The target is a DUF3168 domain-containing protein from Aneurinibacillus aneurinilyticus.

Target sequence: MAYTSYIKKTKQRLLVVPAPPTEKNPISTIGVCTYFSGNPTNETFELTITLSEIVVSALGVKEEDAKKQIRDFIQSEYTWNMEAYKNLTFAKSLNRDKGVLQFGIITDVEESEEQ

Starting antibody Fv, with VH and VL each numbered sequentially: VH: QVQLVQSGAEVKKPGSSVKVSCKASGYTSPYHMDNWVRQAPGQGLEWMGWIITFFDDDYYNPKFKGRVTITADKSTSTAYMELSSLRSEDTAVYYCARFDLLRHKSYWGQGTTVTVSS VL: DIVMTQSPDSLAVSLGERATINCRSSQSVLVSSGDNYLEWYQQKPGQPPKLLIYKASNRASGVPDRFSGSGSGTDFTLTISSLQAEDVAVYYCFHNLDTHYTFGGGTKVEIK

Folding the sequences together gives this model.
């Protein structure tokens, strides 16, 4: 079950996926989506960064190095990437055809052990 | 352990369509990119496109644009590739692949042979 | 689109000798962080491809030390320092820099 919220003024969507009841963290994943027309602009990136920093802070991660890593990650040249930050996984997607910049956080569970 | 298991071999006539499935197990992250790659007999690897289901995001190699559709079903952890208007040149082994950028691993299905002949 | 051009198309090398495979991209795959988004894959007959090298020079887990990758920007090399019988395969370079991904044409390596 996922919860979504749309912010009309900034053309952003927030997606929250709850963790199963057996997990310590109540949230499994969070997605931040910023829609744009034409090419992405500095505002497209700054809106995405700002909301993503708010979300990460709300998860209890308030270190300044986390904010810097999120900014650098969202602003990077990659159109698809993932990277670790402590026990979190960050993901980014930029799709110019669809006019969307996305940032995802997996607060995440251990993967299954190698079989 | 991540495993990708594909649907079985298919024999198709020109002008028809084929839909290959790829079921993933052992992977719990909602953020993943599933790629489709084909290989004609005696030929090299040819990338067809990818999907990132969580982001509702996809991209198709322009060579196949208009004939290929990649979809996914989150509830069954299954991705699909459908290729329409089949020609004899589409005879190939079709692979699904999941690239894990964090662990620097690639996971590949066993391949699905699609034969297009009259 | 970034075109990946491999050379040679095929290569015959004596056991224990060095095998060298080249790959050239039509555009740079180097990003400002210093990473090259270039991978090498090995494919044995009847098997799916297996990742050998990521980001141009890093061996994937479980890949023997005899495999090494080098190069930057547009010119890349896969080296097998001492060819073993199990290394008979086709080798592909691959880029994943941007939205559109491309494999090289492949290089078949055989025992001389």
């Amino acid at each position: 079950m996922a919860y979504t919220s749309y912010i009309k003024k900034t053309k952003q969507r927030l997606l929250v996926v709850p963790a199963p009841p057996t997990e310590k963290n109540p949230i499994s994943t969070i997605g931040v989506c910023t829609y744009f027309s034409g090419n992405p602009t500095n505002e497209t990136f700054e809106l995405t960064i700002t909301l993503s920093e708010i979300v990460v802070s709300a998860l209890g991660v308030k270190e300044e190095d986390a904010k810097k890593q999120i900014r650098d990650f969202i602003q990077s040249e990659y159109t698809w990437n993932m990277e670790a930050y402590k026990n979190l996984t960050f993901a980014k997607s930029l799709n110019r055809d669809k006019g969307v910049l996305q940032f995802g956080i997996i607060t995440d569970v251990e993967e299954s052990e190698e079989q | 352990q991540v495993q990708l298991v594909q649907s079985g071999a298919e024999v198709k006539k020109p002008g028809s369509s084929v839909k290959v499935s790829c079921k993933a197990s052992g992977y719990t992250s909602p953020y993943h990119m599933d790629n489709w790659v084909r290989q004609a007999p005696g030929q090299g690897l040819e990338w067809m496109g990818w999907i990132i289901t969580f982001f509702d995001d996809d991209y198709y190699n322009p060579k196949f644009k208009g004939r290929v559709t990649i979809t996914a079903d989150k509830s069954t952890s299954t991705a699909y590739m459908e290729l329409s208007s089949l020609r004899s040149e589409d005879t190939a082994v079709y692979y699904c692949a999941r690239f894990d950028l964090l662990r620097h691993k690639s996971y590949w299905g066993q391949g699905t042979t699609v034969t297009v002949s009259s | 689109d970034i075109v990946m051009t491999q050379s040679p198309d095929s290569l015959a090398v004596s056991l224990g000798e060095r095998a060298t495979i080249n790959c050239r991209s039509s555009q740079s795959v180097l990003v400002s962080s210093g990473d090259n988004y270039l991978e090498w894959y090995q494919q044995k007959p009847g098997q799916p491809p297996k990742l050998l090298i990521y980001k141009a020079s890093n061996r994937a887990s479980g890949v023997p030390d005899r495999f090494s990758g080098s190069g930057s920007g547009t010119d890349f090399t896969l080296t097998i320092s001492s060819l073993q019988a199990e290394d008979v395969a086709v080798y592909y370079c691959f880029h994943n820099l941007d939205t559109h991904y491309t494999f090289g044409g492949g290089t078949k390596v055989e025992i001389k």

Every structure and binding change described here is a computational prediction, unconfirmed by measurement.

## Round 1: VH CDR2 and both CDR3 loops

Problem: What is the likely effect of VH Y59D and L102W with VL D98G and T99S?

Solution: Likely a large loss in binding. VH Leu102 packs against target Met82, Glu83 and Thr89, while the other original residues only graze the target. Tryptophan may be too bulky here, but the variant cannot be placed reliably, so the cause stays open.

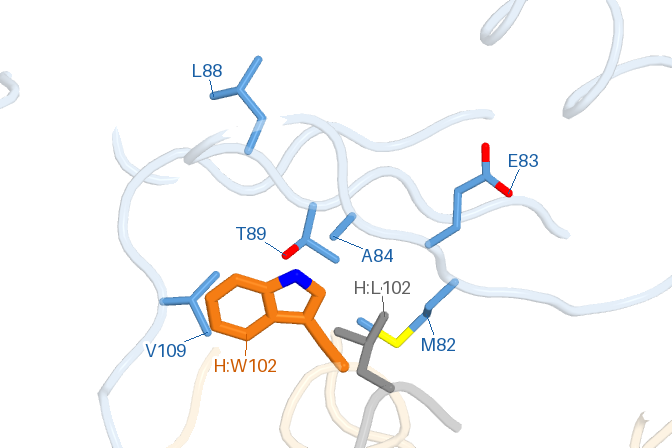
VH L102W near target Met82, Glu83 and Thr89, with the old side chain gray, the new one orange and target residues blue. These views use one predicted model apiece and draw its polar contacts as dashes; only those that persist from model to model count as bonds in the text.

## Round 2: VH CDR1 and both CDR3 loops

Problem: How would you summarise the binding consequence of VH Y27S, S29K and L102Y with VL D98F?

Solution: Reduced binding is predicted. VH Ser27 gives up the tyrosine's packing on target Glu111, and VH Tyr102 leaves the leucine's site for target Val109 and Ser112. VH Lys29 and VL Phe98 make only glancing contact. Hydrogen bonds from VL CDR1 to target Glu77 and Tyr78 also disappear, so the cost may be spread across both chains.

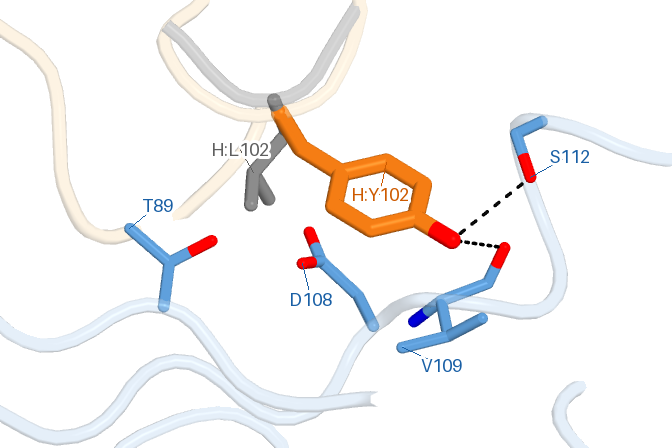
VH L102Y near target Thr89, Val109 and Ser112, with the old binder laid onto the new pose.

## Round 3: VH CDR2 and VL CDR1

Problem: Are VH F55R and D57G with VL D35P expected to increase affinity?

Solution: No, a large decrease is expected. VH Phe55 lies across target strand residues including Trp80, Ala91 and Gly104, a surface probably ill suited to a charged arginine. VH Asp57 hydrogen-bonds to target Ser93 and Asn95, and VL Asp35 to target Tyr78. Glycine and proline lack such polar side chains, though without a trustworthy model of the variant this remains inference.

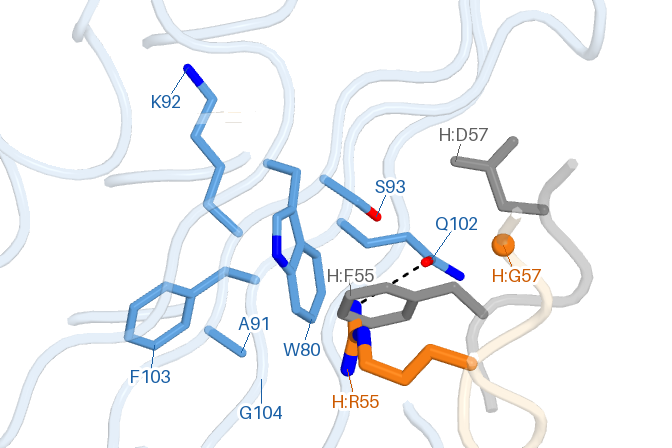
VH F55R and D57G near target Trp80, Ala91, Ser93 and Gln102.

## Round 4: VH CDRs and VL CDR3

Problem: Do VH Y27V, D56G and R103G with VL Y101I cost us anything in binding?

Solution: Yes, a great deal, by prediction. VH Tyr27 and Arg103 both pack on target Glu111, and the arginine forms a salt bridge that glycine cannot. The other positions hardly meet the target. New glycines may also loosen their loops, but no dependable pose emerges to show it.

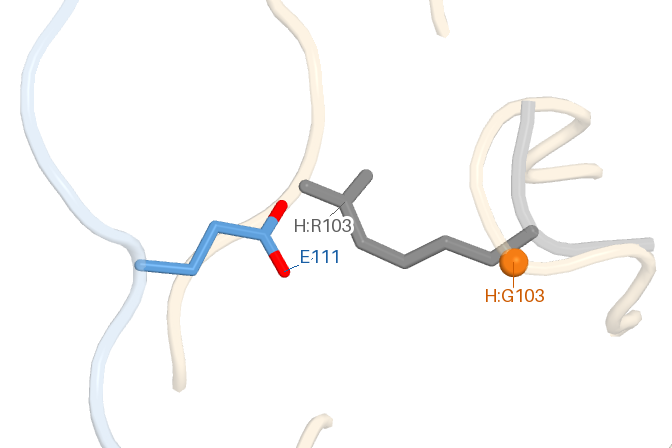
VH R103G near target Glu111, with the variant laid onto the earlier design's pose.

## Round 5: VH CDR2 and both CDR3 loops

Problem: What is the verdict on VH F54N, D58Y and L102R with VL T99D?

Solution: Predicted to be strongly detrimental. The swaps remove VH Phe54's ring from target Leu15, VH Asp58's charge from its salt bridge with target Lys98, and VH Leu102 from beside target Met82. VL Thr99 only brushes the target. Any of these could matter, and the variant's placement is too uncertain to say which.

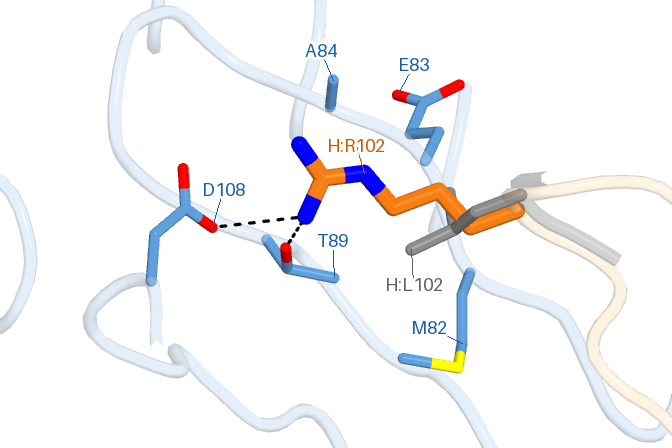
VH L102R near target Met82, Glu83 and Thr89.

## Round 6: VL position 33

Problem: Does the VL S33R variant bind more tightly than the running best?

Solution: Yes, it is predicted to bind far more tightly. In CDR1, arginine keeps the serine's hydrogen bond to target Tyr78, packs on target Asp72 and Ser76, and forms a salt bridge with target Glu83. A long, positive side chain apparently suits this acidic patch. VL Asp35 loses its bond to target Tyr78, but VL Tyr37 and Leu97 gain contacts. This variant becomes the running best.

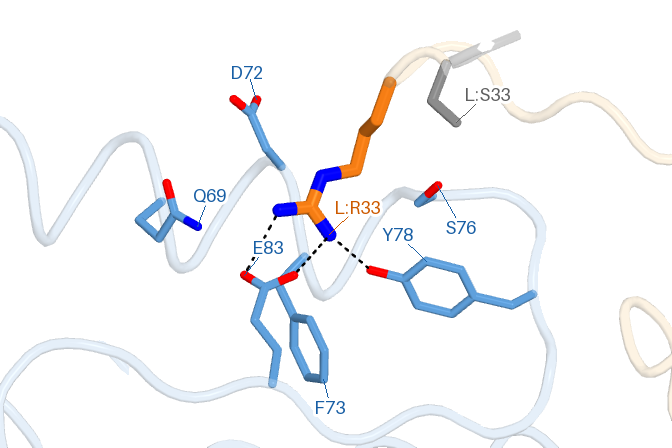
VL S33R near target Asp72, Ser76, Tyr78 and Glu83.

## Round 7: VH position 57

Problem: What is the likely effect of VH D57N?

Solution: Likely a loss in binding. Asparagine keeps the aspartate's hydrogen bonds to target Ser93 and Asn95 and adds one to target Gln102, so the local contacts do not explain the result. The cost may lie nearby: VH Phe55 comes off target Trp80, Ala91 and Gly104, although VH Pro30 and Phe54 gain packing.

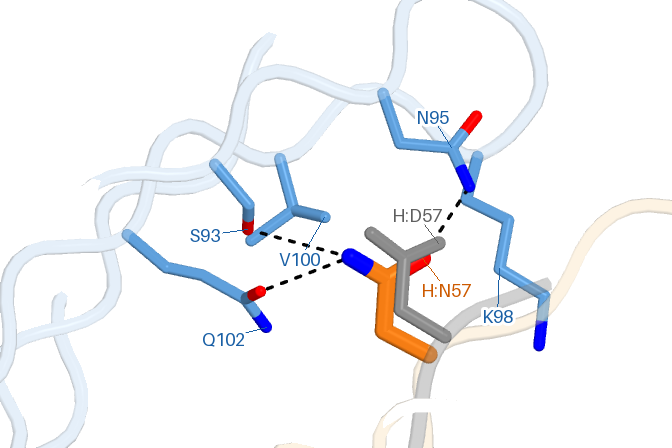
VH D57N near target Ser93, Asn95 and Gln102.

## Round 8: VH CDR1

Problem: How would you summarise the binding consequence of VH S29T, Y31L and H32Y?

Solution: Enhanced binding is predicted. VH Tyr31 packs on target Thr29, Met82 and Ile106, whereas leucine settles against target Trp80, Ala91, Gly104 and Ile106, a nonpolar surface that plausibly suits it. VH Thr29 and Tyr32 make light contact where there was no steady touch. VH Pro30 and Phe54 gain packing as VH Phe55 loses some. The credit cannot be divided, and all three swaps join the running best.

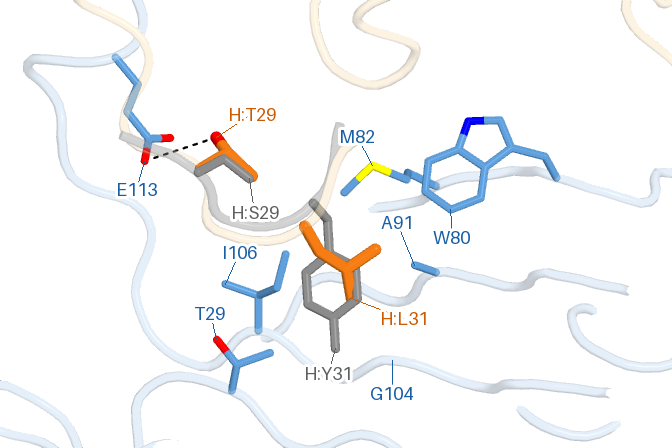
VH Y31L and S29T near target Trp80, Met82, Ala91 and Ile106.

## Round 9: VH CDR2 and VL CDR1

Problem: Are VH D56T and D57Y with VL S32K and R33H expected to increase affinity?

Solution: No, a large decrease is expected. VL His33 loses the arginine's salt bridges to target Asp72 and Glu83, probably being too short and too weakly charged. VL Lys32 drops the serine's hydrogen bonds to target Glu77. VH Tyr57 trades bonds to target Ser93, Asn95 and Gln102 for one to the target's Leu94 backbone. VH position 56 stays marginal, and the whole binder shifts.

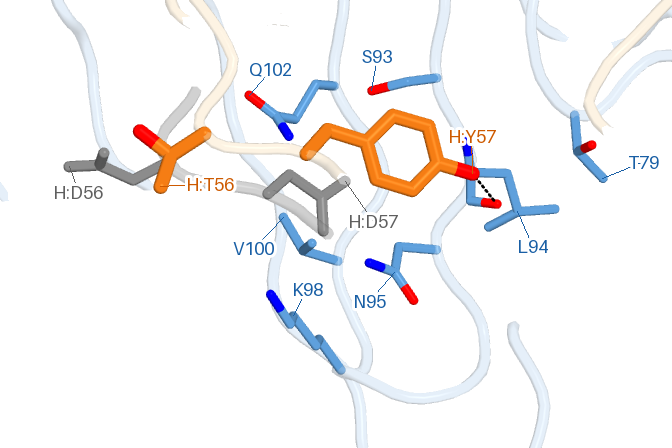
VH D57Y and D56T near target Ser93, Leu94, Asn95 and Lys98.

## Round 10: VH CDR1 and CDR2, VL CDR1 and CDR3

Problem: Do VH L31I and F54I with VL Y37S and Y101R cost us anything in binding?

Solution: Yes, binding is predicted to fall. VH Phe54 covers target Leu15, Val17, Thr29, Ile30 and Gly31, while isoleucine reaches only Leu15. VL Ser37 loses the tyrosine's hydrogen bond to target Asn81. VH Ile31 keeps the leucine's contacts and VL Arg101 gains a bond to target Thr79, so the missing rings at VH 54 and VL 37 are the likelier causes.

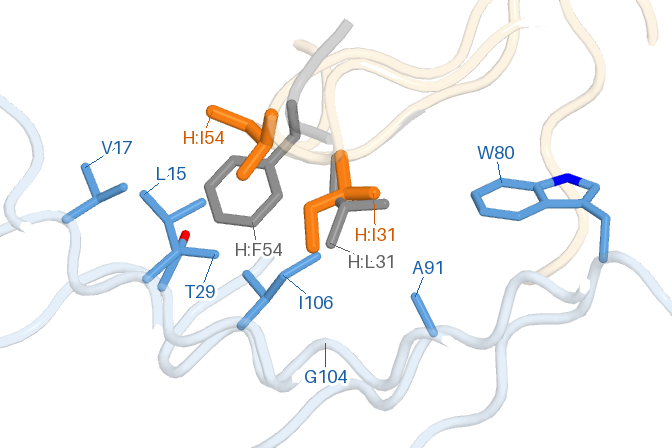
VH L31I and F54I near target Leu15, Val17, Trp80 and Ile106.

## Round 11: VH position 33

Problem: What is the verdict on VH M33Y?

Solution: Predicted to be strongly detrimental. This CDR1 methionine packs on target Trp80, which tyrosine hardly reaches despite its size. The binder shifts, and VH Pro30, Leu31 and Phe54 lose packing. A slim, flexible chain seems to fit beside the tryptophan where a rigid ring does not.

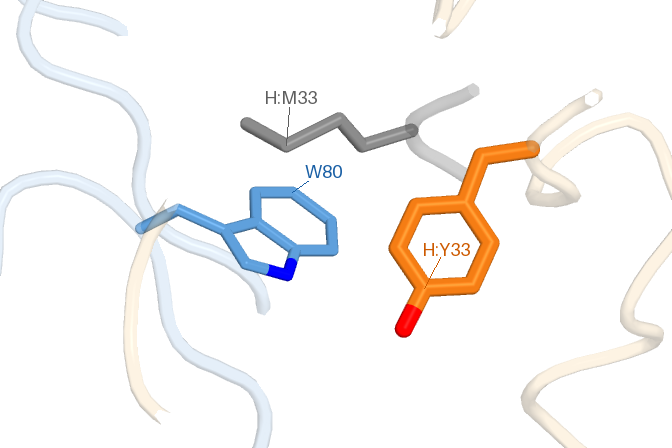
VH M33Y beside target Trp80.

## Round 12: Both CDR1 loops

Problem: Does the variant with VH T29F and L31V plus VL V31L and D35N bind more tightly than the running best?

Solution: No, less tightly, by prediction. VH Phe29 adds packing on target Met82, Thr89, Ile106 and Val109, and both VL swaps add contact with target Tyr78. However, the shorter VH Val31 lets go of target Ala91 and Gly104, and VH Phe54 leaves target Leu15, Val17 and Ile30. Those losses may outweigh the gains.

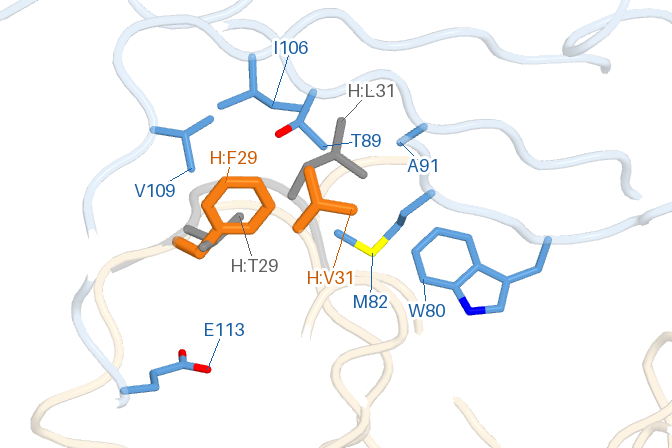
VH L31V and T29F near target Trp80, Met82, Thr89 and Ile106.

## Round 13: VH CDR1 and CDR2, VL CDR1 and CDR3

Problem: What is the likely effect of VH M33R and D57L with VL R33G and L97Y?

Solution: Likely a large loss in binding. VH Arg33 only skims target Trp80, and VH Leu57 packs there but cannot make the aspartate's hydrogen bonds. VL Gly33 forfeits the arginine's salt bridges. VL Tyr97 loses the leucine's packing on target Glu77 and Tyr78 and its backbone bond to target Thr79. The pose moves, and no single swap can be blamed.

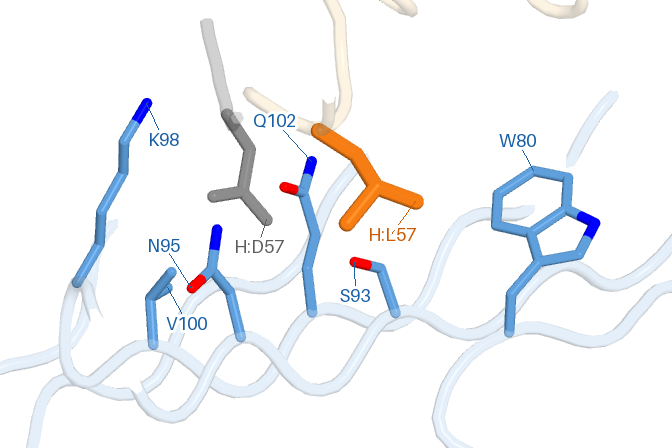
VH D57L near target Trp80, Ser93, Asn95 and Gln102.

## Round 14: VH position 55

Problem: How would you summarise the binding consequence of VH F55I?

Solution: Reduced binding is predicted. In the running best, this CDR2 phenylalanine packs on target Leu15, Gly31, Cys33 and Gln102. Isoleucine keeps only Gln102, adding a backbone hydrogen bond there and packing on target Trp80. The binder shifts, and VH Pro30 and Leu31 lose contacts. Being nonpolar seems insufficient here, and the ring's broad, flat shape probably matters.

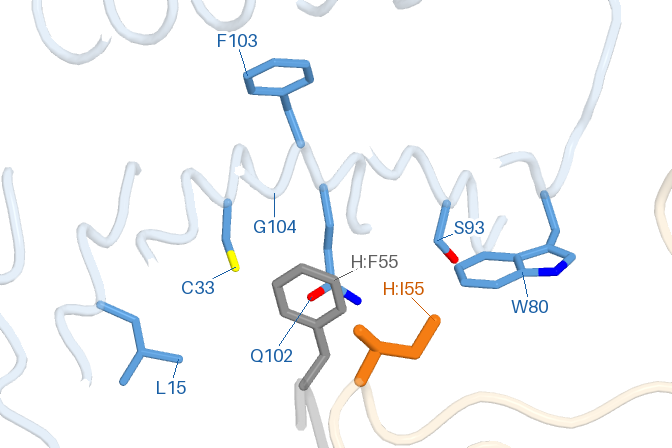
VH F55I near target Leu15, Cys33, Trp80 and Gln102.

## Round 15: VH CDR2, VL CDR1 and CDR3

Problem: Are VH D57N with VL V31E, S32R and H100P expected to increase affinity?

Solution: Yes, an increase is expected. VL Arg32 keeps the serine's backbone bond to target Glu77, adds a salt bridge to it, and packs on target Gln75 and Ser76. VL Glu31 gains a hydrogen bond to target Ser76 but sits near the like-charged Glu77, a repulsion the arginine may soften. VL position 100 has no steady contact either way.

VH Asn57 keeps the aspartate's contacts. That swap fared worse alone in round 7, so its partners or the altered VH CDR1 may make the difference. All four swaps enter the running best.

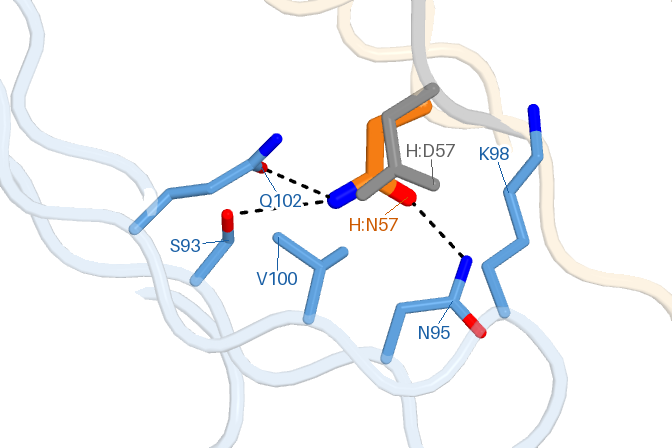
VH D57N near target Ser93, Asn95 and Gln102.

## Round 16: Both CDR1 loops and VL CDR3

Problem: Do VH L31V with VL Y37R and Y101A cost us anything in binding?

Solution: Yes, some binding is predicted to be lost. VH Val31 exchanges target Gly104 for Trp80. VL Arg37 trades the tyrosine's contacts with target Asn81 for a bond to the target's Trp80 backbone, and VL Ala101 cannot keep the hydrogen bond to target Thr79. VH Phe55 also leaves target Leu15, Gly31 and Cys33. Each change may contribute.

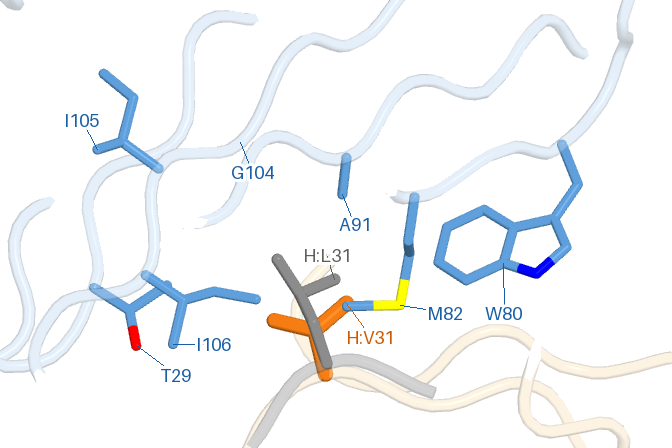
VH L31V near target Trp80, Gly104 and Ile106.

## What this target wants

The best design comes from round 15 and is predicted to bind far better than the start. It carries VH S29T, Y31L, H32Y and D57N with VL V31E, S32R, S33R and H100P.

Final sequence: VH: QVQLVQSGAEVKKPGSSVKVSCKASGYTTPLYMDNWVRQAPGQGLEWMGWIITFFDNDYYNPKFKGRVTITADKSTSTAYMELSSLRSEDTAVYYCARFDLLRHKSYWGQGTTVTVSS VL: DIVMTQSPDSLAVSLGERATINCRSSQSVLERRGDNYLEWYQQKPGQPPKLLIYKASNRASGVPDRFSGSGSGTDFTLTISSLQAEDVAVYYCFHNLDTPYTFGGGTKVEIK

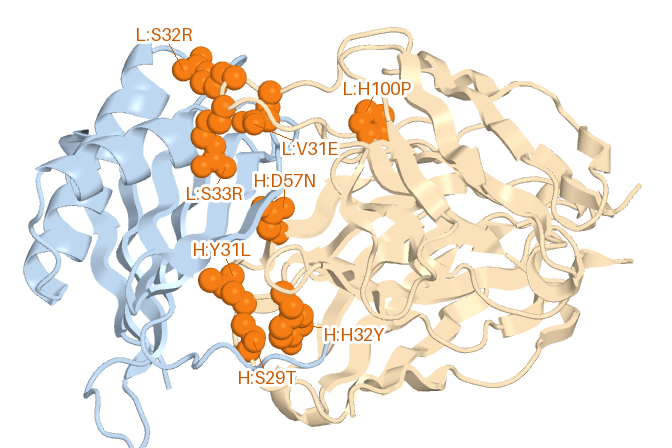
The whole final complex, with the target pale blue, the binder pale orange and side chains that differ from the start as orange spheres.

The predictions favor positive charge in VL CDR1, facing target Asp72, Glu77 and Glu83. The evidence is clearest for VL Arg33, which was tested alone, while VL Arg32 arrived in a group. Around the target's Glu77 to Asn81 stretch, they favor keeping VL Leu97 for packing and VL Tyr37 and Tyr101 for hydrogen bonds.

On the target's strands, they favor well-fitted nonpolar side chains: VH Met33 against target Trp80, VH Phe54 and Phe55 around target Leu15, VH Leu31 by target Ile106, and VH Leu102 by target Thr89. Beside target Ser93 and Asn95, VH position 57 suits a short polar side chain, with VH Asp58 pairing with target Lys98. Of these VH preferences, only Met33 and Phe55 rest on lone swaps.

The predictions argue against a bulky ring at VH 33, against losing the VH CDR2 phenylalanines or VL Arg33, and against gaining a local contact at the price of dislodging neighbouring loops.